The target is a phage gp6-like head-tail connector protein from Bacillota.

Target sequence: MDEKILLDLTKYRLGISTNVRDAYISAIIKATIKELEDEKGLKLESKNDNHVLFIADYCAWRYLSRDKDGAMPRDLQFRMHNLLVHNK

Starting nanobody, numbered sequentially along the chain: QVQLQESGGGLVQSGGSLRLSCAASRNGPVGFIMGWYRQAPGNQRELVASILITGNAIYVDSVKGRFTISRDIAENTVYLQMNSLNPEDTAVYYCKGISSRFYRQVDYWGKGTQVTVSS

Every structure and binding outcome here comes from a computer prediction, and none has been measured.

## Mutant 1: Ser100Trp

We begin with Ser100Trp, which is expected to reduce affinity sharply. In the starting design, our first baseline, this CDR3 serine hydrogen-bonds to the target's Arg13 and Asp57, and its backbone also bonds to Arg13. With tryptophan, no reliable complex emerges. The likely explanation is that a large ring cannot fit where a small hydroxyl sits between charged side chains.

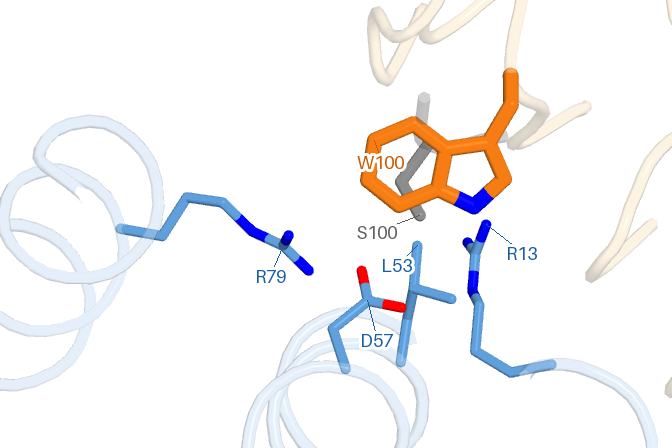
Ser100Trp laid onto the earlier pose, with the old side chain gray, the new one orange, and target residues Arg13, Leu53, Asp57 and Arg79 blue. Only one of the repeated predictions is pictured each time, with dashes for its possible hydrogen bonds; a bond that most other predictions lack is treated as absent in the text.

## Mutant 2: Ser100Gly

Ser100Gly gives a large predicted loss, and the binder again has no dependable pose. Glycine cannot crowd anything, so bulk is not the whole story. It lacks the hydroxyl that reaches the target's Arg13 and Asp57, and it makes the loop more flexible. This site seems to need both small size and hydrogen bonding.

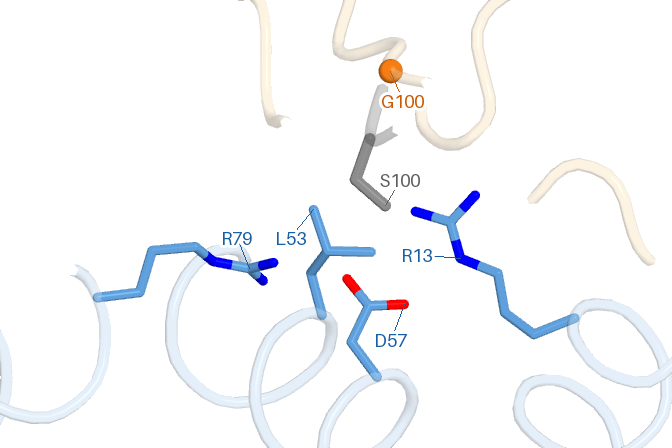
Ser100Gly beside the target's Arg13, Leu53, Asp57 and Arg79.

## Mutant 3: Gln105Asp

Gln105Asp is predicted to be very damaging. The CDR3 glutamine hydrogen-bonds to the target's Asn50 and Arg79 while lying against Leu53 and Arg79. You might expect aspartate to pair with that arginine, yet the mutant cannot be placed with confidence. Aspartate is shorter, has no amide to donate a hydrogen bond, and may put a charge too close to the leucine.

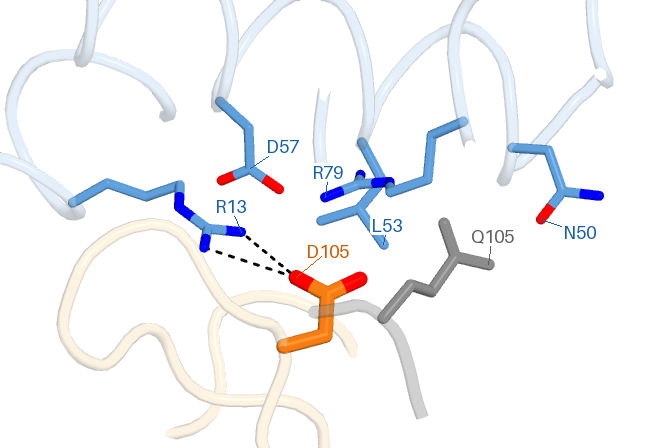
Gln105Asp with target residues Arg13, Asn50, Leu53, Asp57 and Arg79.

## Mutant 4: Ile33Thr/Phe102Trp

With Ile33Thr/Phe102Trp, the modelled interface deteriorates markedly. Ile33, in CDR1, rests on the target's Asp49, Val52 and Leu53, and threonine keeps only Asp49. In CDR3, Phe102 just grazes target Asp75, whereas tryptophan reaches Ala60 and Leu64. Elsewhere, binder residues Thr54, Tyr59 and Gln105 lose touch with Asp8, Lys47 and Leu53, respectively. The new packing apparently fails to compensate, though we cannot separate the two edits.

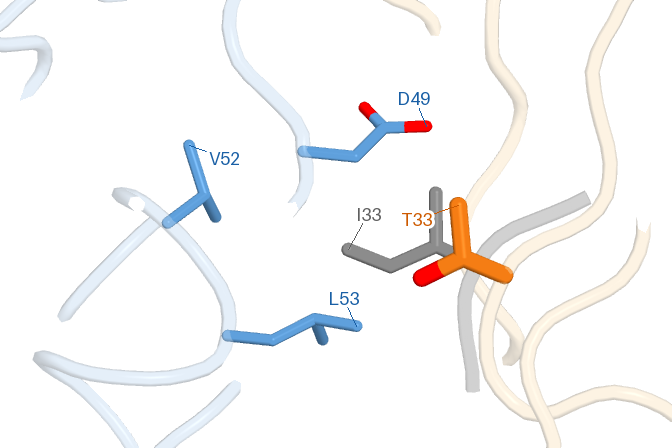
Ile33Thr next to the target's Asp49, Val52 and Leu53.

## Mutant 5: Thr54Arg/Ser99Val

Thr54Arg/Ser99Val is expected to reduce affinity greatly. Thr54, in CDR2, sits against the target's Asp8 and Leu9, while Ser99, in CDR3, only brushes Leu53. The mutant yields no trustworthy pose. Arginine may be too long for the threonine's place, or the branched valine may disturb the loop just before Ser100.

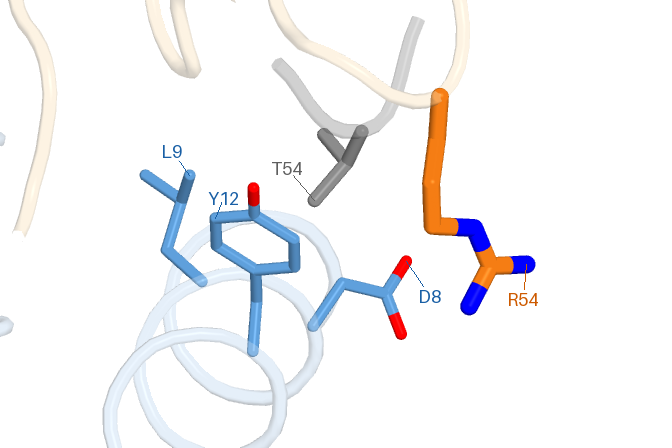
Thr54Arg near the target's Asp8, Leu9 and Tyr12.

## Mutant 6: Ile98Leu

Ile98Leu is predicted to be advantageous. Both side chains at this CDR3 position lie against the target's Asp49 and Leu53. What changes is the company Asp49 keeps: it gains a salt bridge to the binder's Lys96 and loses a hydrogen bond to the binder's Ser50. Moving the side-chain branch away from the backbone may let the loop settle differently. Leu98 is carried into the new baseline.

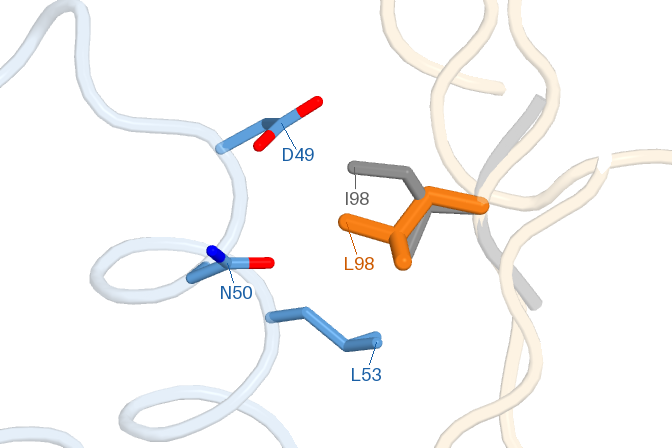
Ile98Leu with the target's Asp49, Asn50 and Leu53.

## Mutant 7: Tyr59Phe/Phe102Tyr

Tyr59Phe/Phe102Tyr is predicted to be tolerated, with little change either way. In the baseline, Tyr59 of CDR2 hardly meets the target's Lys47, and phenylalanine makes a backbone hydrogen bond to it. Position 102 skims target Asp75 with either ring. Neither hydroxyl seems to matter much at these peripheral sites, and the baseline stays as it is.

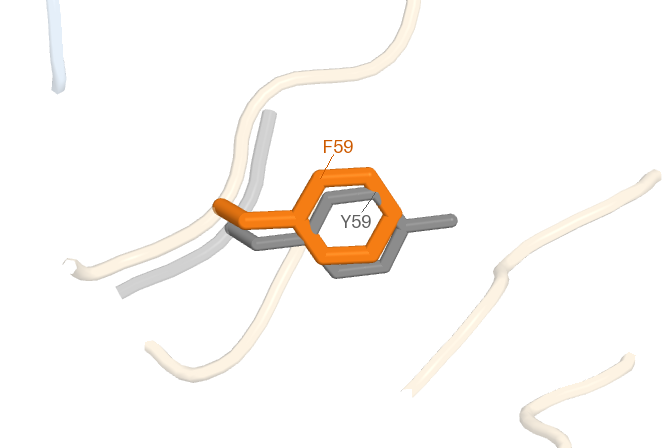
Tyr59Phe, with no target residue near enough to be drawn.

## Mutant 8: Ile53Leu/Thr54Tyr

For Ile53Leu/Thr54Tyr, the modelled interaction gets much weaker. In the baseline's CDR2, Ile53 leans on the target's Tyr12, and Thr54 fits against Asp8, Leu9 and Tyr12. The mutant has no convincing placement. Position 54 has now received two large side chains, which suggests limited room against this helix, but each came with a second edit.

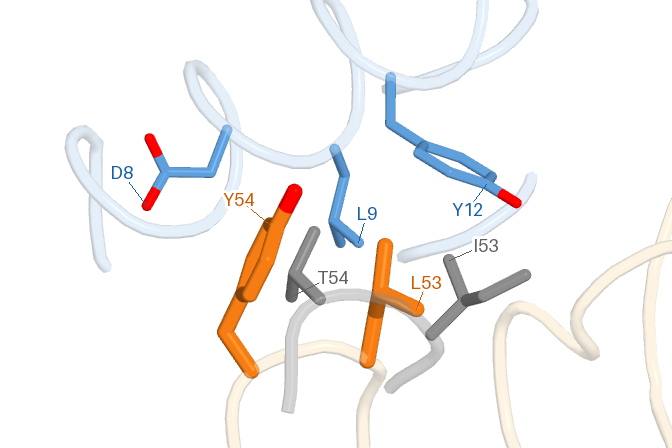
Ile53Leu/Thr54Tyr beside the target's Asp8, Leu9 and Tyr12.

## Mutant 9: Tyr103Phe

Tyr103Phe brings a predicted loss. Like the CDR3 tyrosine, phenylalanine nestles against the target's Asp57, Trp61, Pro73 and Leu76 and keeps a backbone hydrogen bond to Arg79. The one contact that disappears is between binder Gln105 and target Leu53. The hydroxyl may suit the polar surroundings near Asp57, but the contacts do not clearly explain the result.

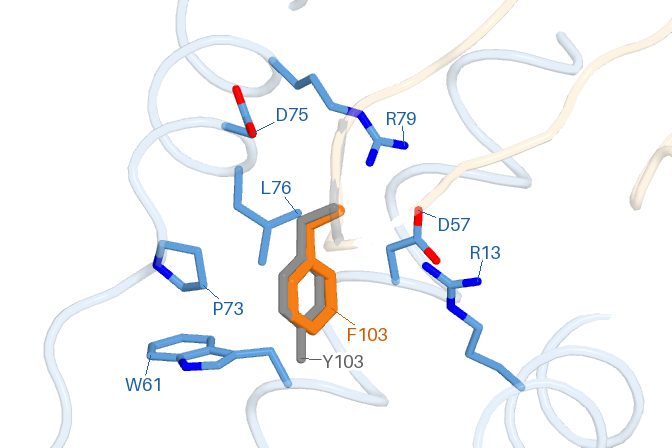
Tyr103Phe among the target's Arg13, Asp57, Trp61, Pro73, Leu76 and Arg79.

## Mutant 10: Leu98Ile/Ser100Tyr

Leu98Ile/Ser100Tyr is predicted to be severely damaging. It restores isoleucine beside the target's Asp49 and Leu53 and replaces the serine that bonds to Arg13 and Asp57. No reliable pose survives. Since the starting design docks with Ile98, the tyrosine is the stronger suspect, echoing tryptophan at the same position.

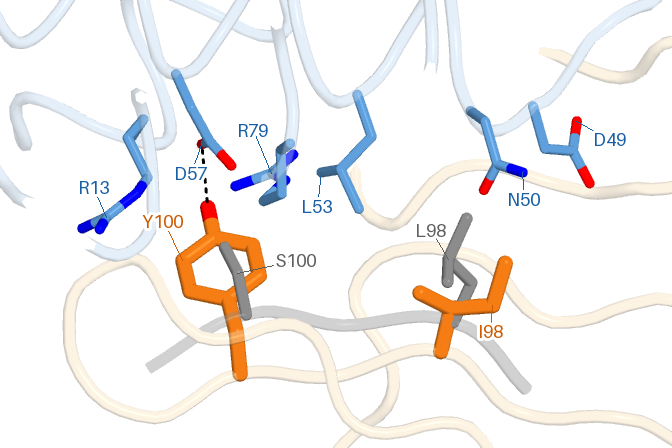
Leu98Ile/Ser100Tyr with the target's Arg13, Asp49, Leu53 and Asp57.

## Mutant 11: Ile53Thr/Ser100Gly

Ile53Thr/Ser100Gly is expected to reduce affinity steeply, and its pose is uncertain. Threonine makes the residue facing target Tyr12 smaller and more polar, while glycine removes the hydroxyl that bonds to Arg13 and Asp57. Glycine alone was enough to unsettle the starting design, so we learn little about position 53.

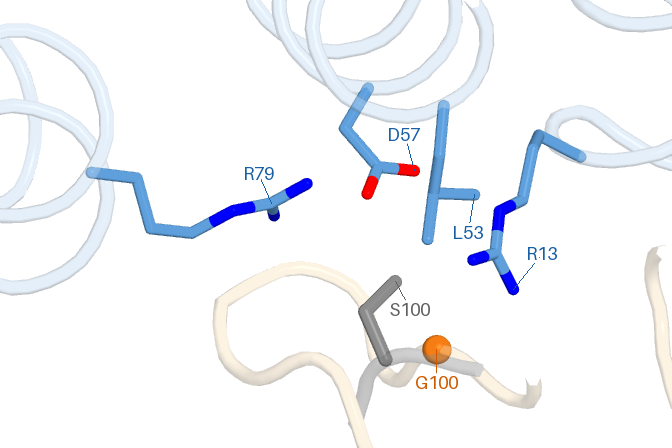
Ser100Gly shown against the target's Arg13, Leu53, Asp57 and Arg79.

## Mutant 12: Leu52Val/Ile53Phe

With Leu52Val/Ile53Phe, we see a large predicted loss. Both CDR2 residues keep their target partners, Leu9 for position 52 and Tyr12 for position 53, but their neighbors shift. Binder Thr54 leaves Leu9 and Tyr12, and the salt bridge from Lys96 to Asp49 breaks. In exchange, the binder's Ser50 and Asn56 hydrogen-bond to Asp49 and Asp8, respectively, and its Ile58 meets Ile5. The reshaped loop probably fits less snugly despite these new contacts.

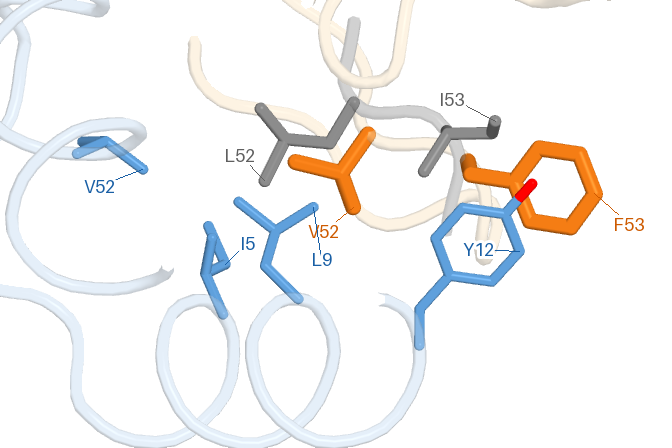
Leu52Val/Ile53Phe with the target's Ile5, Leu9, Tyr12 and Val52.

## Mutant 13: Leu98Ala

Leu98Ala leaves predicted affinity about the same. Alanine scarcely reaches the target's Asp49 and Leu53, which leucine covers. Binder Gln105 gains packing on Asn50, while Ser100 loses its bond to Arg13. Target Lys47 loses both its salt bridge to binder Asp61 and the unfavorable proximity of binder Lys64. So bulk at 98 appears dispensable, and leucine's edge over isoleucine may lie in avoiding a branch next to the backbone. The baseline keeps Leu98.

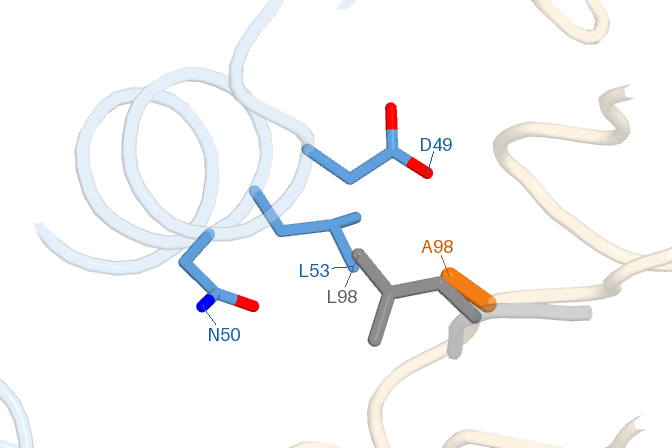
Leu98Ala beside the target's Asp49, Asn50 and Leu53.

## Mutant 14: Val30Arg/Phe102Asp

Val30Arg/Phe102Asp is expected to enhance affinity. Position 30, in CDR1, has no lasting target contact before or after, and position 102 still only grazes target Asp75. Binder Ile33 even loses its packing on Leu53, as does binder Leu47 on Lys47. The contacts do not account for the gain, although swapping hydrophobic side chains for charged ones may suit sites that are probably exposed to water. Both edits join the baseline.

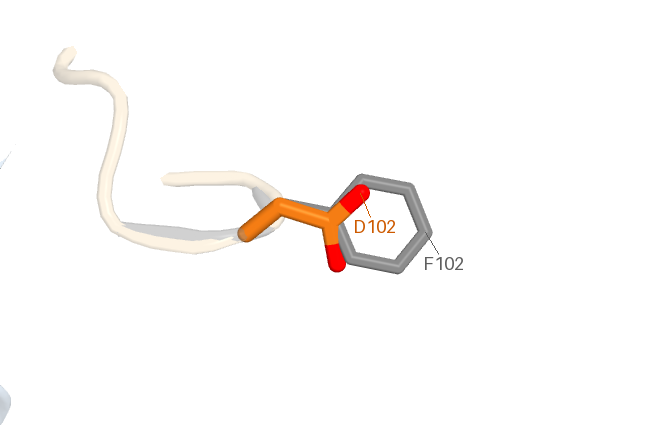
Phe102Asp, with no target residue close enough to appear.

## Mutant 15: Arg101Glu/Asp107Thr

With Arg101Glu/Asp107Thr, the modelled interface improves. Neither CDR3 position touches the target consistently, with either the old or the new side chain, so direct contacts offer no explanation. The altered charges could influence the loop's shape or its longer-range electrostatics, and we cannot say which edit matters. The pair is carried forward into the baseline.

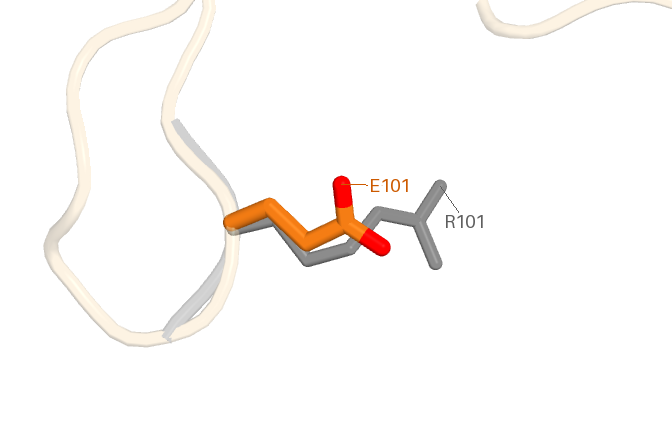
Arg101Glu, with no target residue within drawing range.

## Mutant 16: Leu98Asp/Arg104Glu

Leu98Asp/Arg104Glu makes the modelled interaction far weaker. Leu98 lies against the target's Asp49 and Leu53, and Arg104 against Asp75, but neither replacement holds a steady contact. Binder Phe32 also loses Ala56, and Ser100 its packing on Leu53. Each edit puts a negative charge where a target aspartate was the neighbor, so repulsion is a plausible cause. That would fit with the neutral alanine being tolerated at 98.

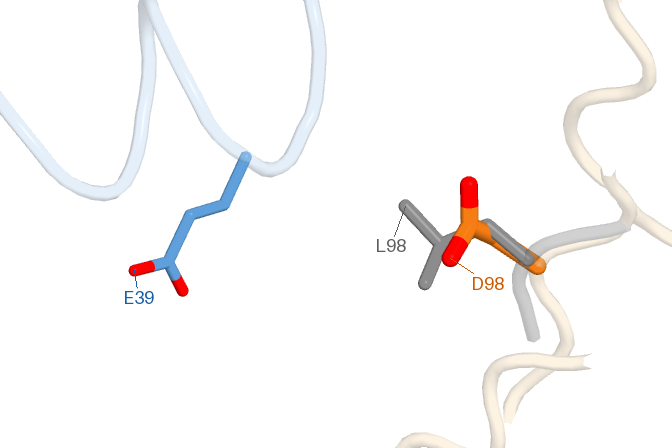
Leu98Asp, with the old binder laid onto the new pose and the target's Glu39 drawn.

## Mutant 17: Ser99Lys/Tyr103Asp

Ser99Lys/Tyr103Asp is predicted to be damaging. Position 99 stays at the fringe of target Leu53. Asp103 forms a salt bridge with Arg13 and keeps Pro73, Leu76 and the backbone bond to Arg79, but gives up the ring's contacts with Asp57 and Trp61. Binder Ser100 loses its bond to Arg13, and Phe32 loses Leu9 and Ala56. The binder's Leu52 and Ile58 now reach Ile5, and its Tyr59 backbone bonds to Lys47. These additions seem a poor trade for the lost aromatic packing, though the lysine may share responsibility.

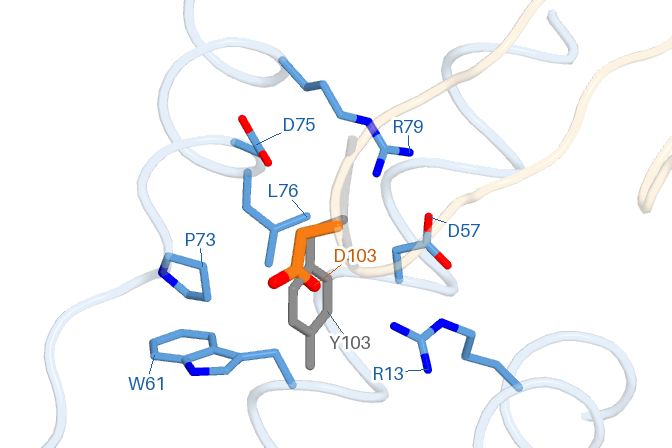
Tyr103Asp among the target's Arg13, Asp57, Trp61, Pro73, Leu76 and Arg79.

## Mutant 18: Asn56Glu/Ser100Lys

Asn56Glu/Ser100Lys produces a large predicted loss. Asn56, in CDR2, rests on the target's Ile5, while Ser100 bonds to Arg13 and Asp57 and touches Leu53. The mutant cannot be positioned reliably. Lysine could in principle pair with Asp57, but it is long and brings a positive charge toward Arg13. That fits the other substitutions at 100, without clearing the glutamate.

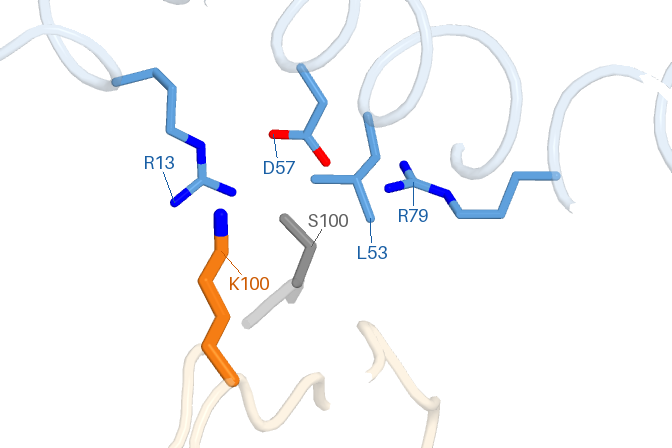
Ser100Lys laid onto the earlier pose, with the target's Arg13, Leu53, Asp57 and Arg79.

## What the target asks of a binder

The best design overall is mutant 15, which carries Val30Arg/Ile98Leu/Arg101Glu/Phe102Asp/Asp107Thr. Its interface is modelled with confidence, and its predicted affinity is much better than that of the starting nanobody.

Final sequence: QVQLQESGGGLVQSGGSLRLSCAASRNGPRGFIMGWYRQAPGNQRELVASILITGNAIYVDSVKGRFTISRDIAENTVYLQMNSLNPEDTAVYYCKGLSSEDYRQVTYWGKGTQVTVSS

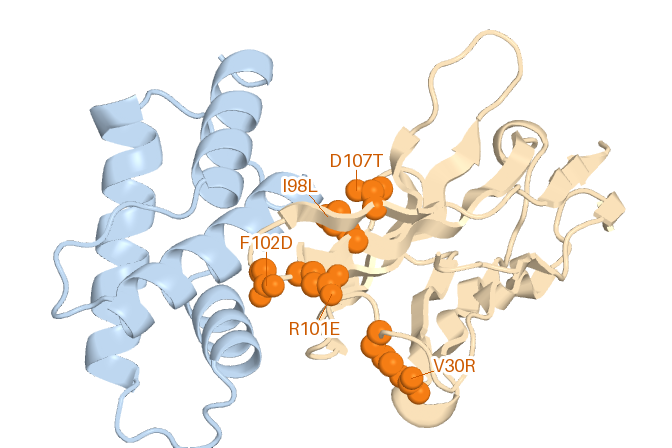
The whole final complex, with the target pale blue, the binder pale orange, and side chains that differ from the start as orange spheres.

The predictions favor preserving three residues in CDR3. Position 100 wants a small hydrogen-bonding serine at the target's Arg13 and Asp57. Position 103 wants an aromatic ring against Trp61, Pro73 and Leu76, preferably tyrosine. Position 105 does better with glutamine's longer, neutral amide than with aspartate beside Asn50, Leu53 and Arg79.

Around target Asp49, the favored design offers a hydrogen bond from Tyr37, a salt bridge from Lys96 and an uncharged residue at 98, either leucine or alanine. Its Phe32 and Ile33 supply hydrophobic cover, the first over the target's Leu9, Tyr12, Leu53 and Ala56, and the second over Val52. Its Leu52, Ile53 and Thr54 fit the helix bearing Asp8, Leu9 and Tyr12, and the predictions favor leaving them alone, though that evidence comes from paired edits.

The things to avoid, by these predictions, are glycine or large residues at 100, extra bulk at 53 and 54, and new acidic side chains pressed against the target's aspartates. The room for change lies mostly outside the contact surface, at binder positions 30, 101, 102 and 107, where charged or polar pairs of edits bring predicted gains.